# Fitting a nanobody to a TonB C-terminal domain

A single tyrosine sits on a strand in this binding site, with methionine, leucine and valine for company and a scattering of arginines and acidic residues around them. The target is a TonB C-terminal domain-containing protein from an Acidobacteriota bacterium, and the binder is a nanobody. Every structure and binding outcome here comes from prediction, with nothing measured.

Target: MGDSLFRFAELGEEPLPGELTAPVAVEKVDPAYPPDLIRNGVEGVVMLYAVIHSDGTVGDVRILRGIQDRLDQNARRALEQWRFHPARKNGAPVDLEAVVRIPFKARRLPF

Starting nanobody: DVQLQASGGGSVQAGGSLRLSCVASQNITDFVLMGWYRQVPGSQRERVALIYENNGDYAGSVEGRFTISRDNAKNSIYLQMNNLKPEDSAVYYCRAMLNRGYWGQGTQVTVSS

Computed backbone of the complex, before any changes:
């Protein structure tokens, strides 16, 4: 189910190109997708704001654009459990603001 | 590329108000997130307010005093700053997120006691 997408942003001053190394996800937790929502064809992409901390943990999670409450909170809960090799600026780990996209696809589209 | 033009800074006495504006070079509905950040010399930029969909999200130090808003027709976001304090003095930057972050040029806010 490798449908997750990442977007990354830095905190603070804008780094020069090539001096910022992007964070790399090392542990991804799949969000729960309740069977009743799959059955009813409730799908889409949850877009979340987060801070990927210099210690590799995820914090400050906010729903930027949701599908509906249950999927949105499942996406938040999953993202909060992700772990990263953090972003680095000039070799030092730094916090990085990120926009994360978590897709929910029901696979219920018969023709 | 995305260009962001911030304006509306100035000098004001404590307790006063200012309104910052940020105009984007493209439809702001394309962005997943916009916001205002501020920076005091020698410090990192700090998040002040974010706007996404119809939601505003604020730093604790400005909550209740600042209001972020959006006008899609003018490709603009705004920051209404009320009851300003000397601690609010900083260069204010607008930001937009699409596939990466974009910054506007700063506008200086100076609050005198």
């Amino acid at each position: 189910m490798g449908d997750s997408l990442f977007r990354f942003a830095e905190l603070g001053e804008e780094p020069l190109p090539g001096e910022l190394t992007a964070p790399v996800a090392v542990e991804k937790v799949d969000p729960a997708y309740p069977p009743d929502l799959i059955r009813n064809g409730v799908e889409g992409v949850v877009m979340l704001y987060a801070v990927i901390h210099s210690d590799g943990t995820v914090g400050d999670v906010r729903i930027l654009r949701g599908i509906q409450d249950r999927l949105d909170q499942n996406a938040r809960r999953a993202l909060e459990q992700w772990r990263f090799h953090p972003a680095r600026k000039n070799g030092a780990p730094v916090d990085l603001e990120a926009v994360v996209r978590i897709p929910f696809k029901a696979r219920r589209l018969p023709f | 590329d995305v260009q962001l033009q911030a304006s509306g800074g100035g000098s004001v006495q404590a307790g006063g108000s200012l309104r910052l504006s940020c105009v984007a070079s493209q439809n702001i509905t394309d962005f997943v997130l916009m916001g205002w950040y501020r920076q005091v010399p020698g410090s990192q930029r700090e998040r002040v307010a974010l706007i996404y969909e119809n939601n505003g999200d604020y730093a604790g130090s400005v909550e209740g005093r600042f209001t972020i808003s959006r006008d899609n027709a003018k490709n603009s976001i705004y920051l209404q700053m009320n009851n300003l304090k000397p601690e609010d003095s900083a260069v204010y930057y607008c930001r937009a997120m699409l596939n990466r972050g974009y910054w506007g040029q700063g506008t200086q806010v100076t609050v005198s006691s």

Numbering runs sequentially along each chain, without an antibody scheme. Swaps are always in the nanobody, and each step is compared with the working design, the best so far.

## Step 1: F31L, Y52T, D57H

In CDR1, Phe31 grazes the target's Arg65. In CDR2, Tyr52 rests on target Leu64 and Asp57 forms a salt bridge with target Arg62. The swaps appear to compromise predicted binding. Thr52 still reaches Leu64, but Leu31 has no steady partner and His57 gives up the bridge. Losing either the charge pair or aromatic bulk could be responsible.

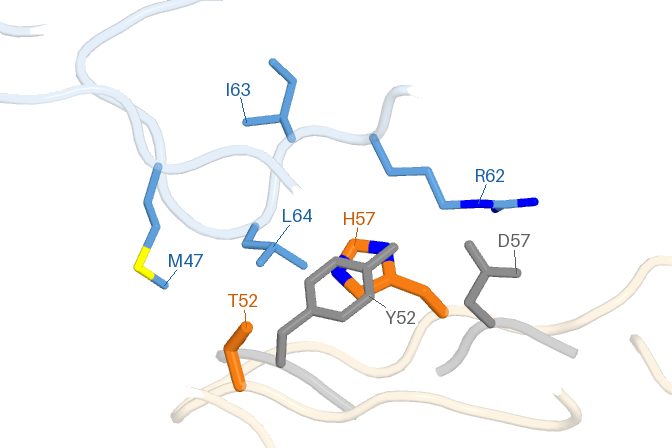
Y52T and D57H near target Met47, Arg62 and Leu64, with old side chains gray, new ones orange and target residues blue. The close-ups each come from a single predicted structure, whose polar contacts are dashed; the discussion ignores those that don't recur across predictions.

## Step 2: Y52L, E53M, L98F

Tyr52 lies against target Leu64, Glu53 pairs with target Arg65, and the backbone of CDR3's Leu98 hydrogen-bonds to target Arg7. The modelled interface afterwards is plausibly as stable as before. The pose shifts: Leu52 covers target Met47 and Leu64, Met53 leans on Arg65, and Phe98 keeps the backbone bond. New nonpolar contact may offset the lost salt bridge. The working design stays.

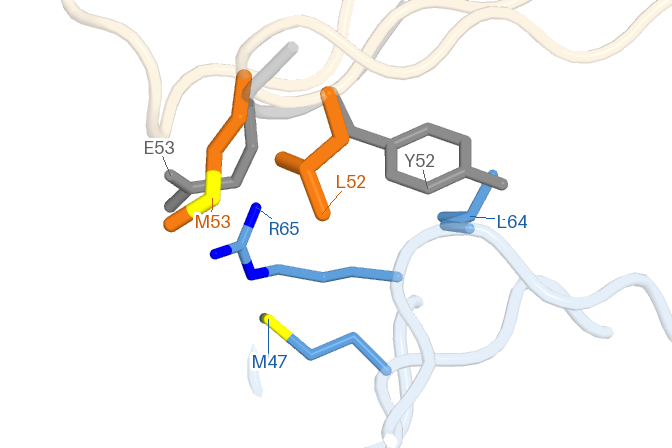
Y52L and E53M beside target Met47, Leu64 and Arg65, with the two poses overlaid.

## Step 3: V32Y, R95H, N99Y

Val32 touches target Met47 and Val99, and Asn99 skims target Arg7. Arg95 contacts the target's Ala9, hydrogen-bonds to its Glu10 backbone and salt-bridges its Glu97. Predicted binding is tentatively reduced. In a shifted pose, Tyr32 retains only Met47, Tyr99 makes glancing contact, and His95 holds only Glu97. Histidine probably lacks the reach and charge to replace arginine, though the tyrosines may contribute.

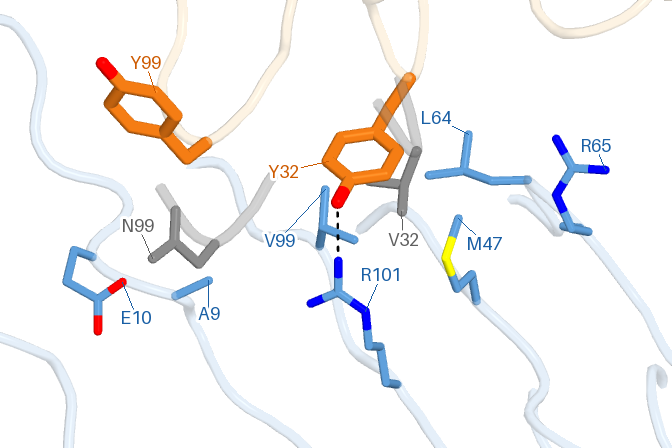
V32Y and N99Y with target Ala9, Glu10, Met47 and Val99 among the residues drawn.

## Step 4: L33E

CDR1's Leu33 nestles against the target's Tyr49 and Leu64. This swap appears to damage predicted binding severely, leaving no reliable pose. Burying a carboxylate between a ring and a leucine would mean shedding water with no opposite charge in return, which likely explains the result.

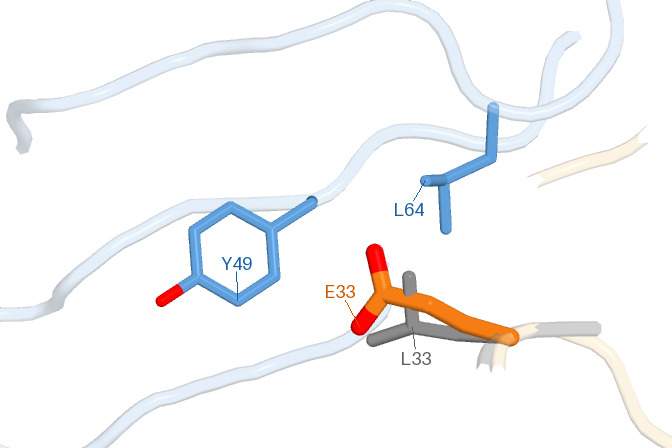
L33E next to target Tyr49 and Leu64.

## Step 5: V32I, N55L

Val32 sits on target Met47 and Val99, while CDR2's Asn55 has no lasting contact. The modelled interface is plausibly more stable, and both swaps enter the working design. Ile32 meets target Arg7 and Val99, and Leu55 lies along target Arg65. As the pose adjusts, the nanobody's Tyr52 also reaches Met47 and Arg65, and its Trp103 bonds to the target's Gly12 backbone. The gain may come from this reseating as much as from either side chain.

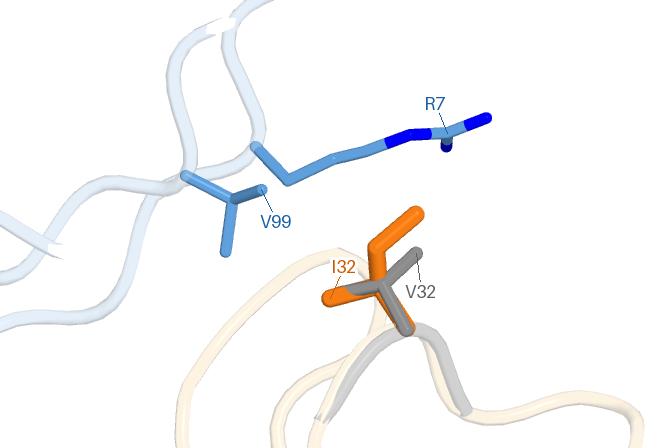
V32I beside target Arg7 and Val99, with the two poses overlaid.

## Step 6: Y52F

Tyr52 now spans the target's Met47, Leu64 and Arg65. Predicted binding after the swap is tentatively improved, so Phe52 is carried forward. It touches the same residues, so the contacts alone don't explain the gain. Perhaps this largely greasy patch welcomes the ring but offers its hydroxyl no good partner.

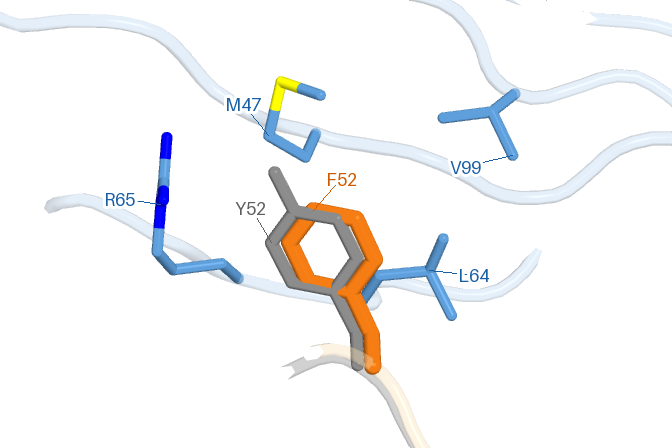
Y52F among target Met47, Leu64, Arg65 and Val99.

## Step 7: F52L, R95K

Phe52 covers target Met47, Leu64 and Arg65, while Arg95 links the target's Glu10 backbone and Glu97. The pair of swaps appears to weaken predicted binding. Leu52 falls short of Arg65, and Lys95 keeps only the salt bridge to Glu97. Both preserve the general chemistry with less contact, and either may be the cause.

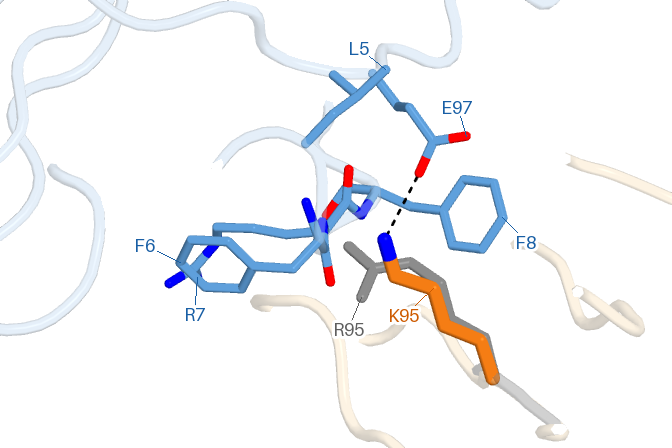
R95K with target Arg7, Phe8 and Glu97, the two poses overlaid.

## Step 8: L33Q, Y58F

Leu33 is tucked against target Tyr49, Leu64 and Val99, and Tyr58 just brushes target Arg62. The modelled interface is plausibly far less stable, and no trustworthy pose emerges. Given L33E, glutamine is the likelier culprit: even an uncharged polar group may be unwelcome here.

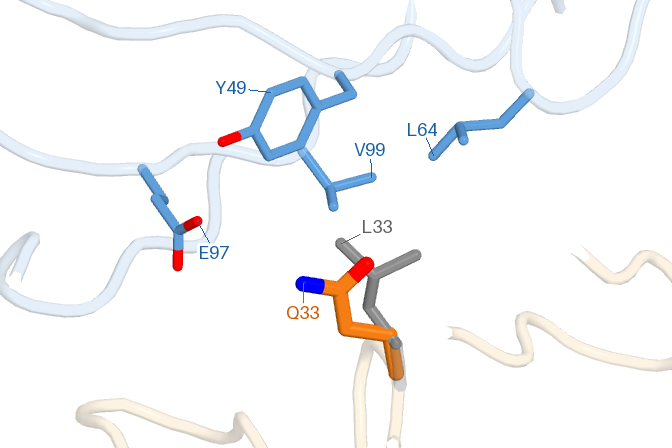
L33Q among target Tyr49, Leu64, Glu97 and Val99.

## Step 9: E53Y, L55D

Glu53 and Leu55 both lie against the target's Arg65, with Glu53 supplying a salt bridge. Predicted binding is, tentatively, much reduced. Tyr53 now leans on the arginine and Asp55 takes over the bridge. The contacts look reasonable and don't account for so large a drop, but the charged and nonpolar roles do not seem interchangeable.

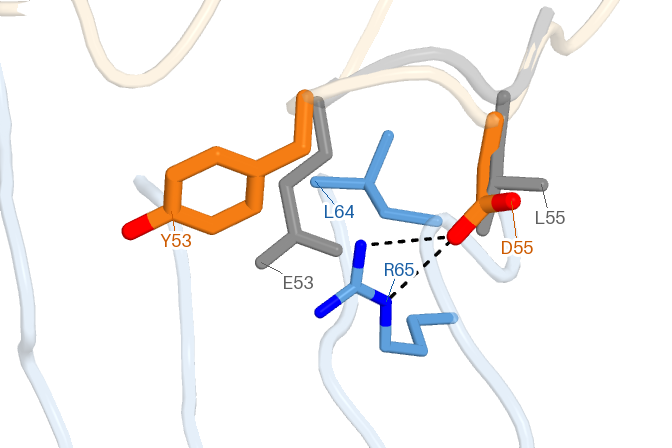
E53Y and L55D around target Leu64 and Arg65.

## Step 10: T29D, I32V, L55N

Thr29 has no steady partner, Ile32 touches target Phe6, Arg7 and Val99, and Leu55 rests on target Arg65. The swaps appear neutral for predicted binding and are not kept. Asp29 and Val32 make no lasting contact, but Asn55 hydrogen-bonds to the target's Leu64 backbone, and the nanobody's Phe31 and Phe52 pick up Phe6. These gains may balance the losses.

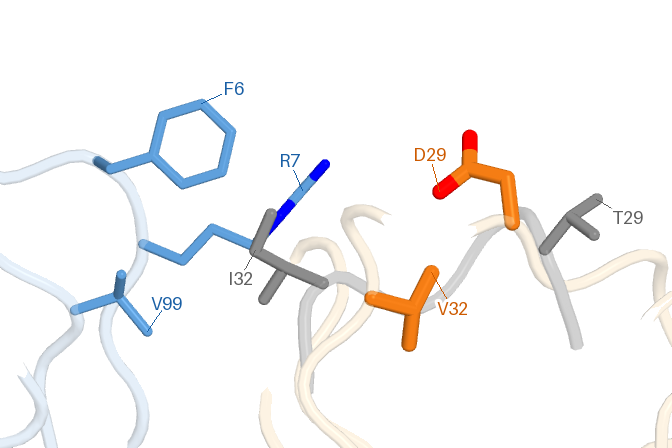
I32V and T29D with target Phe6, Arg7 and Val99.

## Step 11: L50I, F52Y, G101R

CDR2's Leu50 sits on target Tyr49 and Leu64, Phe52 covers target Met47, Leu64 and Arg65, and Gly101 grazes target Ala9. The modelled interface is plausibly much less stable, with no dependable pose. Tyr52 held a pose earlier, so suspicion falls on isoleucine's different branching or on crowding by the new arginine.

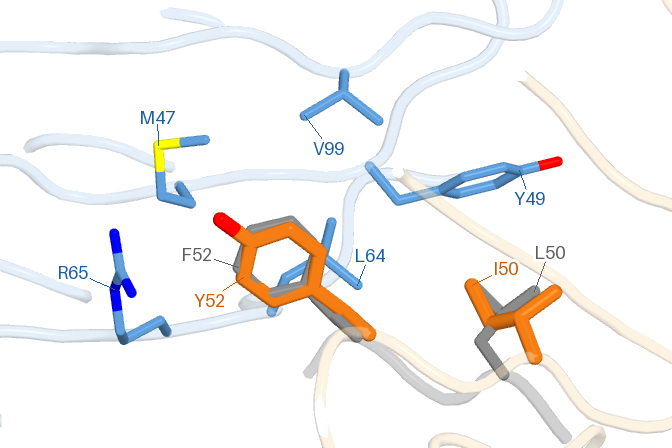
L50I and F52Y near target Met47, Tyr49, Leu64 and Arg65.

## Step 12: L50V, R95K

Leu50 contacts target Tyr49 and Leu64, and Arg95 holds target Glu10 and Glu97. Predicted binding is tentatively lower. The shorter Val50 loses Tyr49 and scarcely reaches Leu64. Lys95 makes both polar links this time but no longer lies snugly against Glu97. Looser packing at either position is a reasonable explanation.

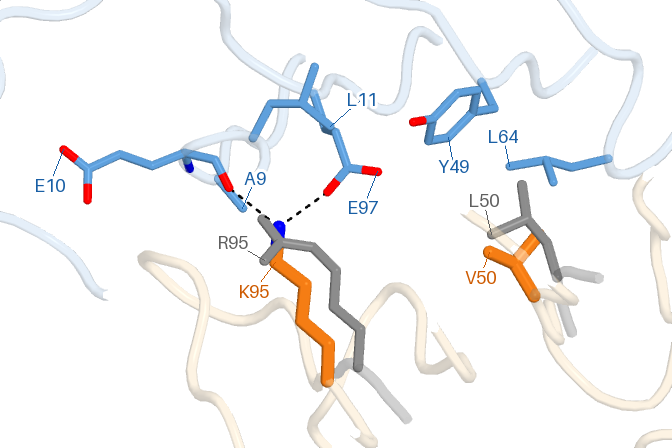
L50V and R95K with target Glu10, Tyr49, Leu64 and Glu97.

## Step 13: F52I, L55F, R95W

Phe52 and Leu55 share the target's Arg65, with Phe52 also on its Met47 and Leu64, while Arg95 bridges to target Glu97. The swaps appear to harm predicted binding badly, and the pose becomes uncertain. Tryptophan cannot form that salt bridge, though the CDR2 swaps may also disturb the fit.

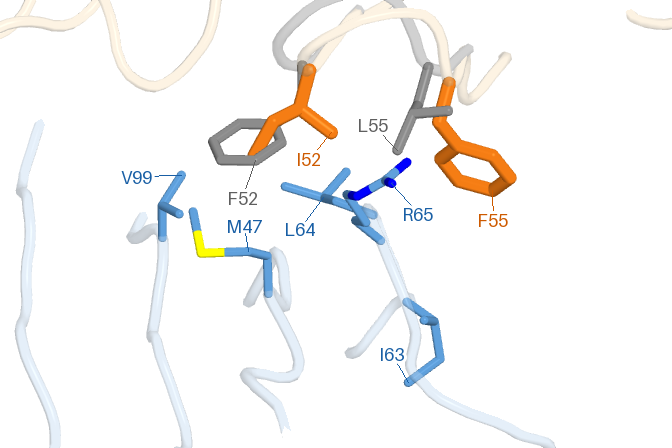
F52I and L55F near target Met47, Leu64 and Arg65.

## Step 14: Y58Q

Tyr58 makes only passing contact with the target's Arg62. The modelled interface is plausibly just as stable, and the working design keeps its tyrosine. Gln58 is equally peripheral. The ring seems dispensable, which strengthens the case against L33Q in step 8.

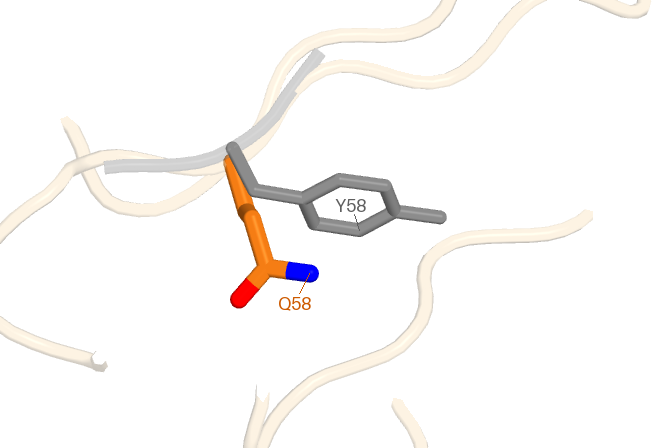
Y58Q, with no target residue close enough to draw.

## Step 15: F52S, R95D, R100L

Phe52 covers the patch around target Leu64, Arg95 pairs with target Glu97, and Arg100 skims target Ala9. Predicted binding is, tentatively, sharply reduced, with no credible pose. Serine would leave the patch uncovered and aspartate would face another negative charge, so there are at least two likely causes.

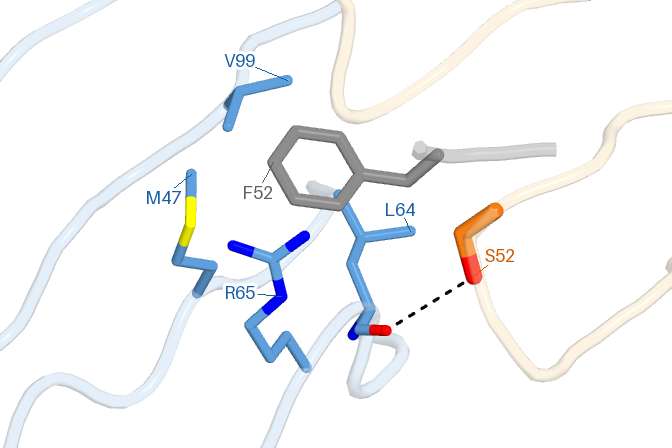
F52S among target Met47, Leu64, Arg65 and Val99.

## Step 16: F52M

Phe52 lies across target Met47, Leu64 and Arg65. On its own, this swap appears to lower predicted binding. Met52 reaches all of them, so being nonpolar and in contact is apparently not enough. A rigid, flat ring may fit better than a flexible chain that must be pinned in place.

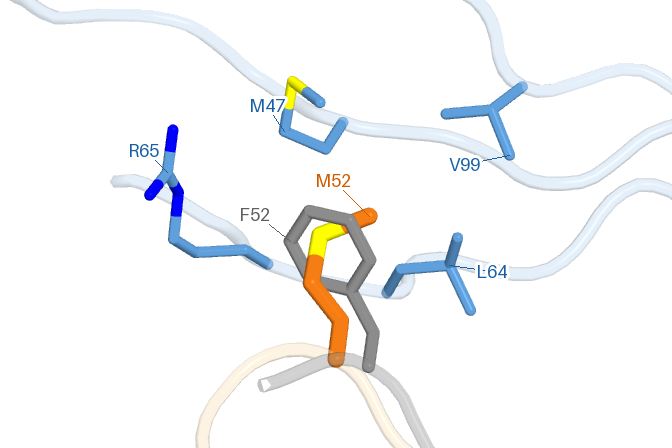
F52M beside target Met47, Leu64, Arg65 and Val99.

## Step 17: I32V, L98E, R100K

Ile32 touches target Phe6, Arg7 and Val99. In CDR3, Leu98 brushes target Arg7 and Arg100 brushes target Ala9. The modelled interface is plausibly more stable, and all three swaps join the working design. Each new residue has the same contacts as its predecessor, while the framework's Tyr37 gains a hydrogen bond to target Tyr49. Glu98 might enjoy some attraction to Arg7, but no salt bridge appears and no single swap can take the credit.

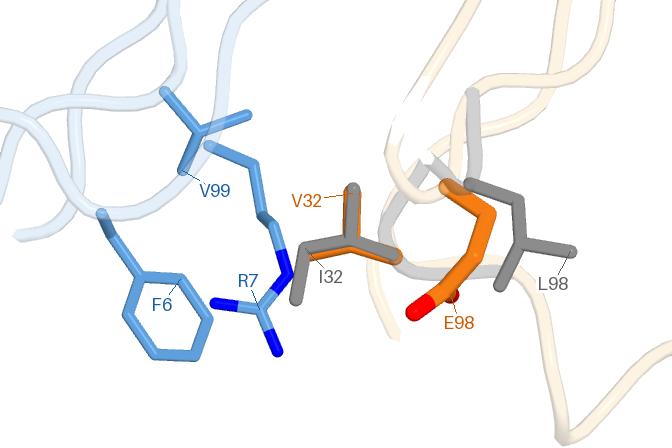
I32V and L98E with target Phe6, Arg7 and Val99.

## Step 18: L55N, D57V

Leu55 leans on target Arg65, and Asp57 salt-bridges target Arg62. Predicted binding is tentatively unchanged, so neither swap is kept. Asn55 again finds the target's Leu64 backbone, and Val57 settles against Arg62 and Leu64. Those contacts may compensate for the missing bridge.

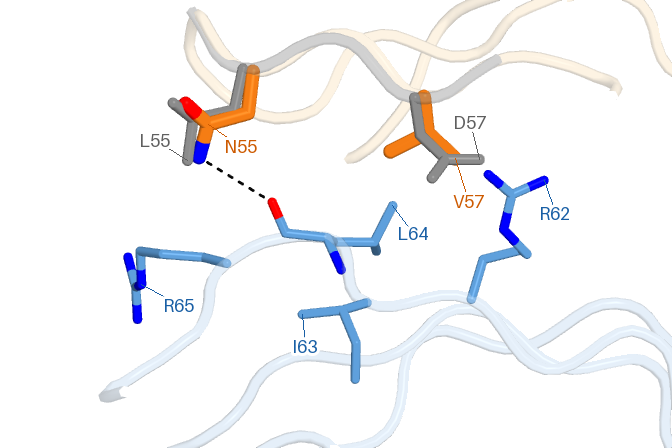
L55N and D57V along target Arg62, Ile63, Leu64 and Arg65.

## Step 19: F52G, D57N, G101N

Phe52 spans target Met47, Leu64 and Arg65, Asp57 pairs with target Arg62, and Gly101 lies just by target Ala9. The swaps appear to cut predicted binding greatly. Gly52 hardly meets Leu64, Asn57 touches Arg62 without a salt bridge, and Asn101 stays peripheral. The nanobody's Leu33 and Tyr37 also lose target Tyr49. Since step 18 tolerated losing the bridge, the missing ring is the main suspect.

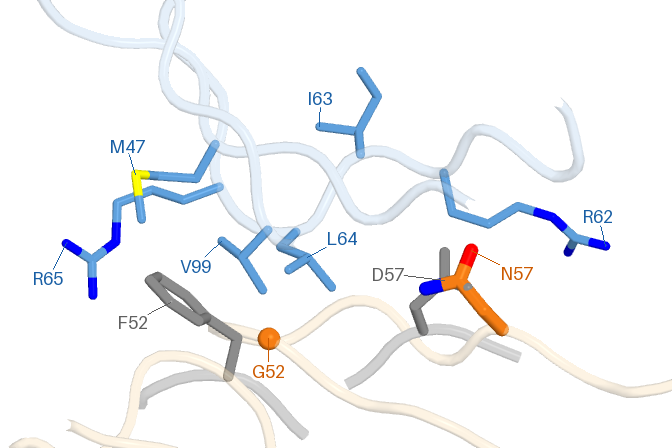
F52G and D57N near target Met47, Arg62, Leu64 and Arg65.

## The final design

The best design overall comes from step 17. It carries Y52F, N55L, L98E and R100K, with position 32 back at valine. It is predicted to bind far better than the start, through a confidently modelled interface.

Final nanobody: DVQLQASGGGSVQAGGSLRLSCVASQNITDFVLMGWYRQVPGSQRERVALIFENLGDYAGSVEGRFTISRDNAKNSIYLQMNNLKPEDSAVYYCRAMENKGYWGQGTQVTVSS

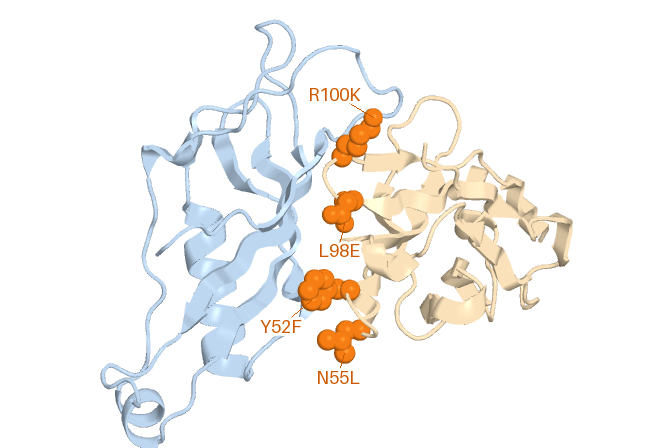
The final complex, with the target pale blue, the nanobody pale orange and side chains that differ from the start as orange spheres.

## What this target wants

The predictions favor nonpolar cover for the target's Met47, Tyr49, Leu64 and Val99. On the nanobody, that means leucine at 33, probably leucine at 50, and valine or isoleucine at 32. At 52, phenylalanine beats both tyrosine and methionine in direct comparisons.

Around that core they favor complementary charges: Arg95 for the target's Glu97 and Glu10 backbone, and Glu53 for its Arg65. Every variant replacing Arg95 fares worse, although each carries other swaps too. The final framework adds hydrogen bonds from Tyr37 to target Tyr49 and Glu97, and a salt bridge from Arg47 to target Asp60.

Position 58 looks forgiving, and 55 and 57 can trade one kind of contact for another. The predictions argue against polar or charged side chains at 33, tiny ones at 52, and moving the acid from 53 to 55.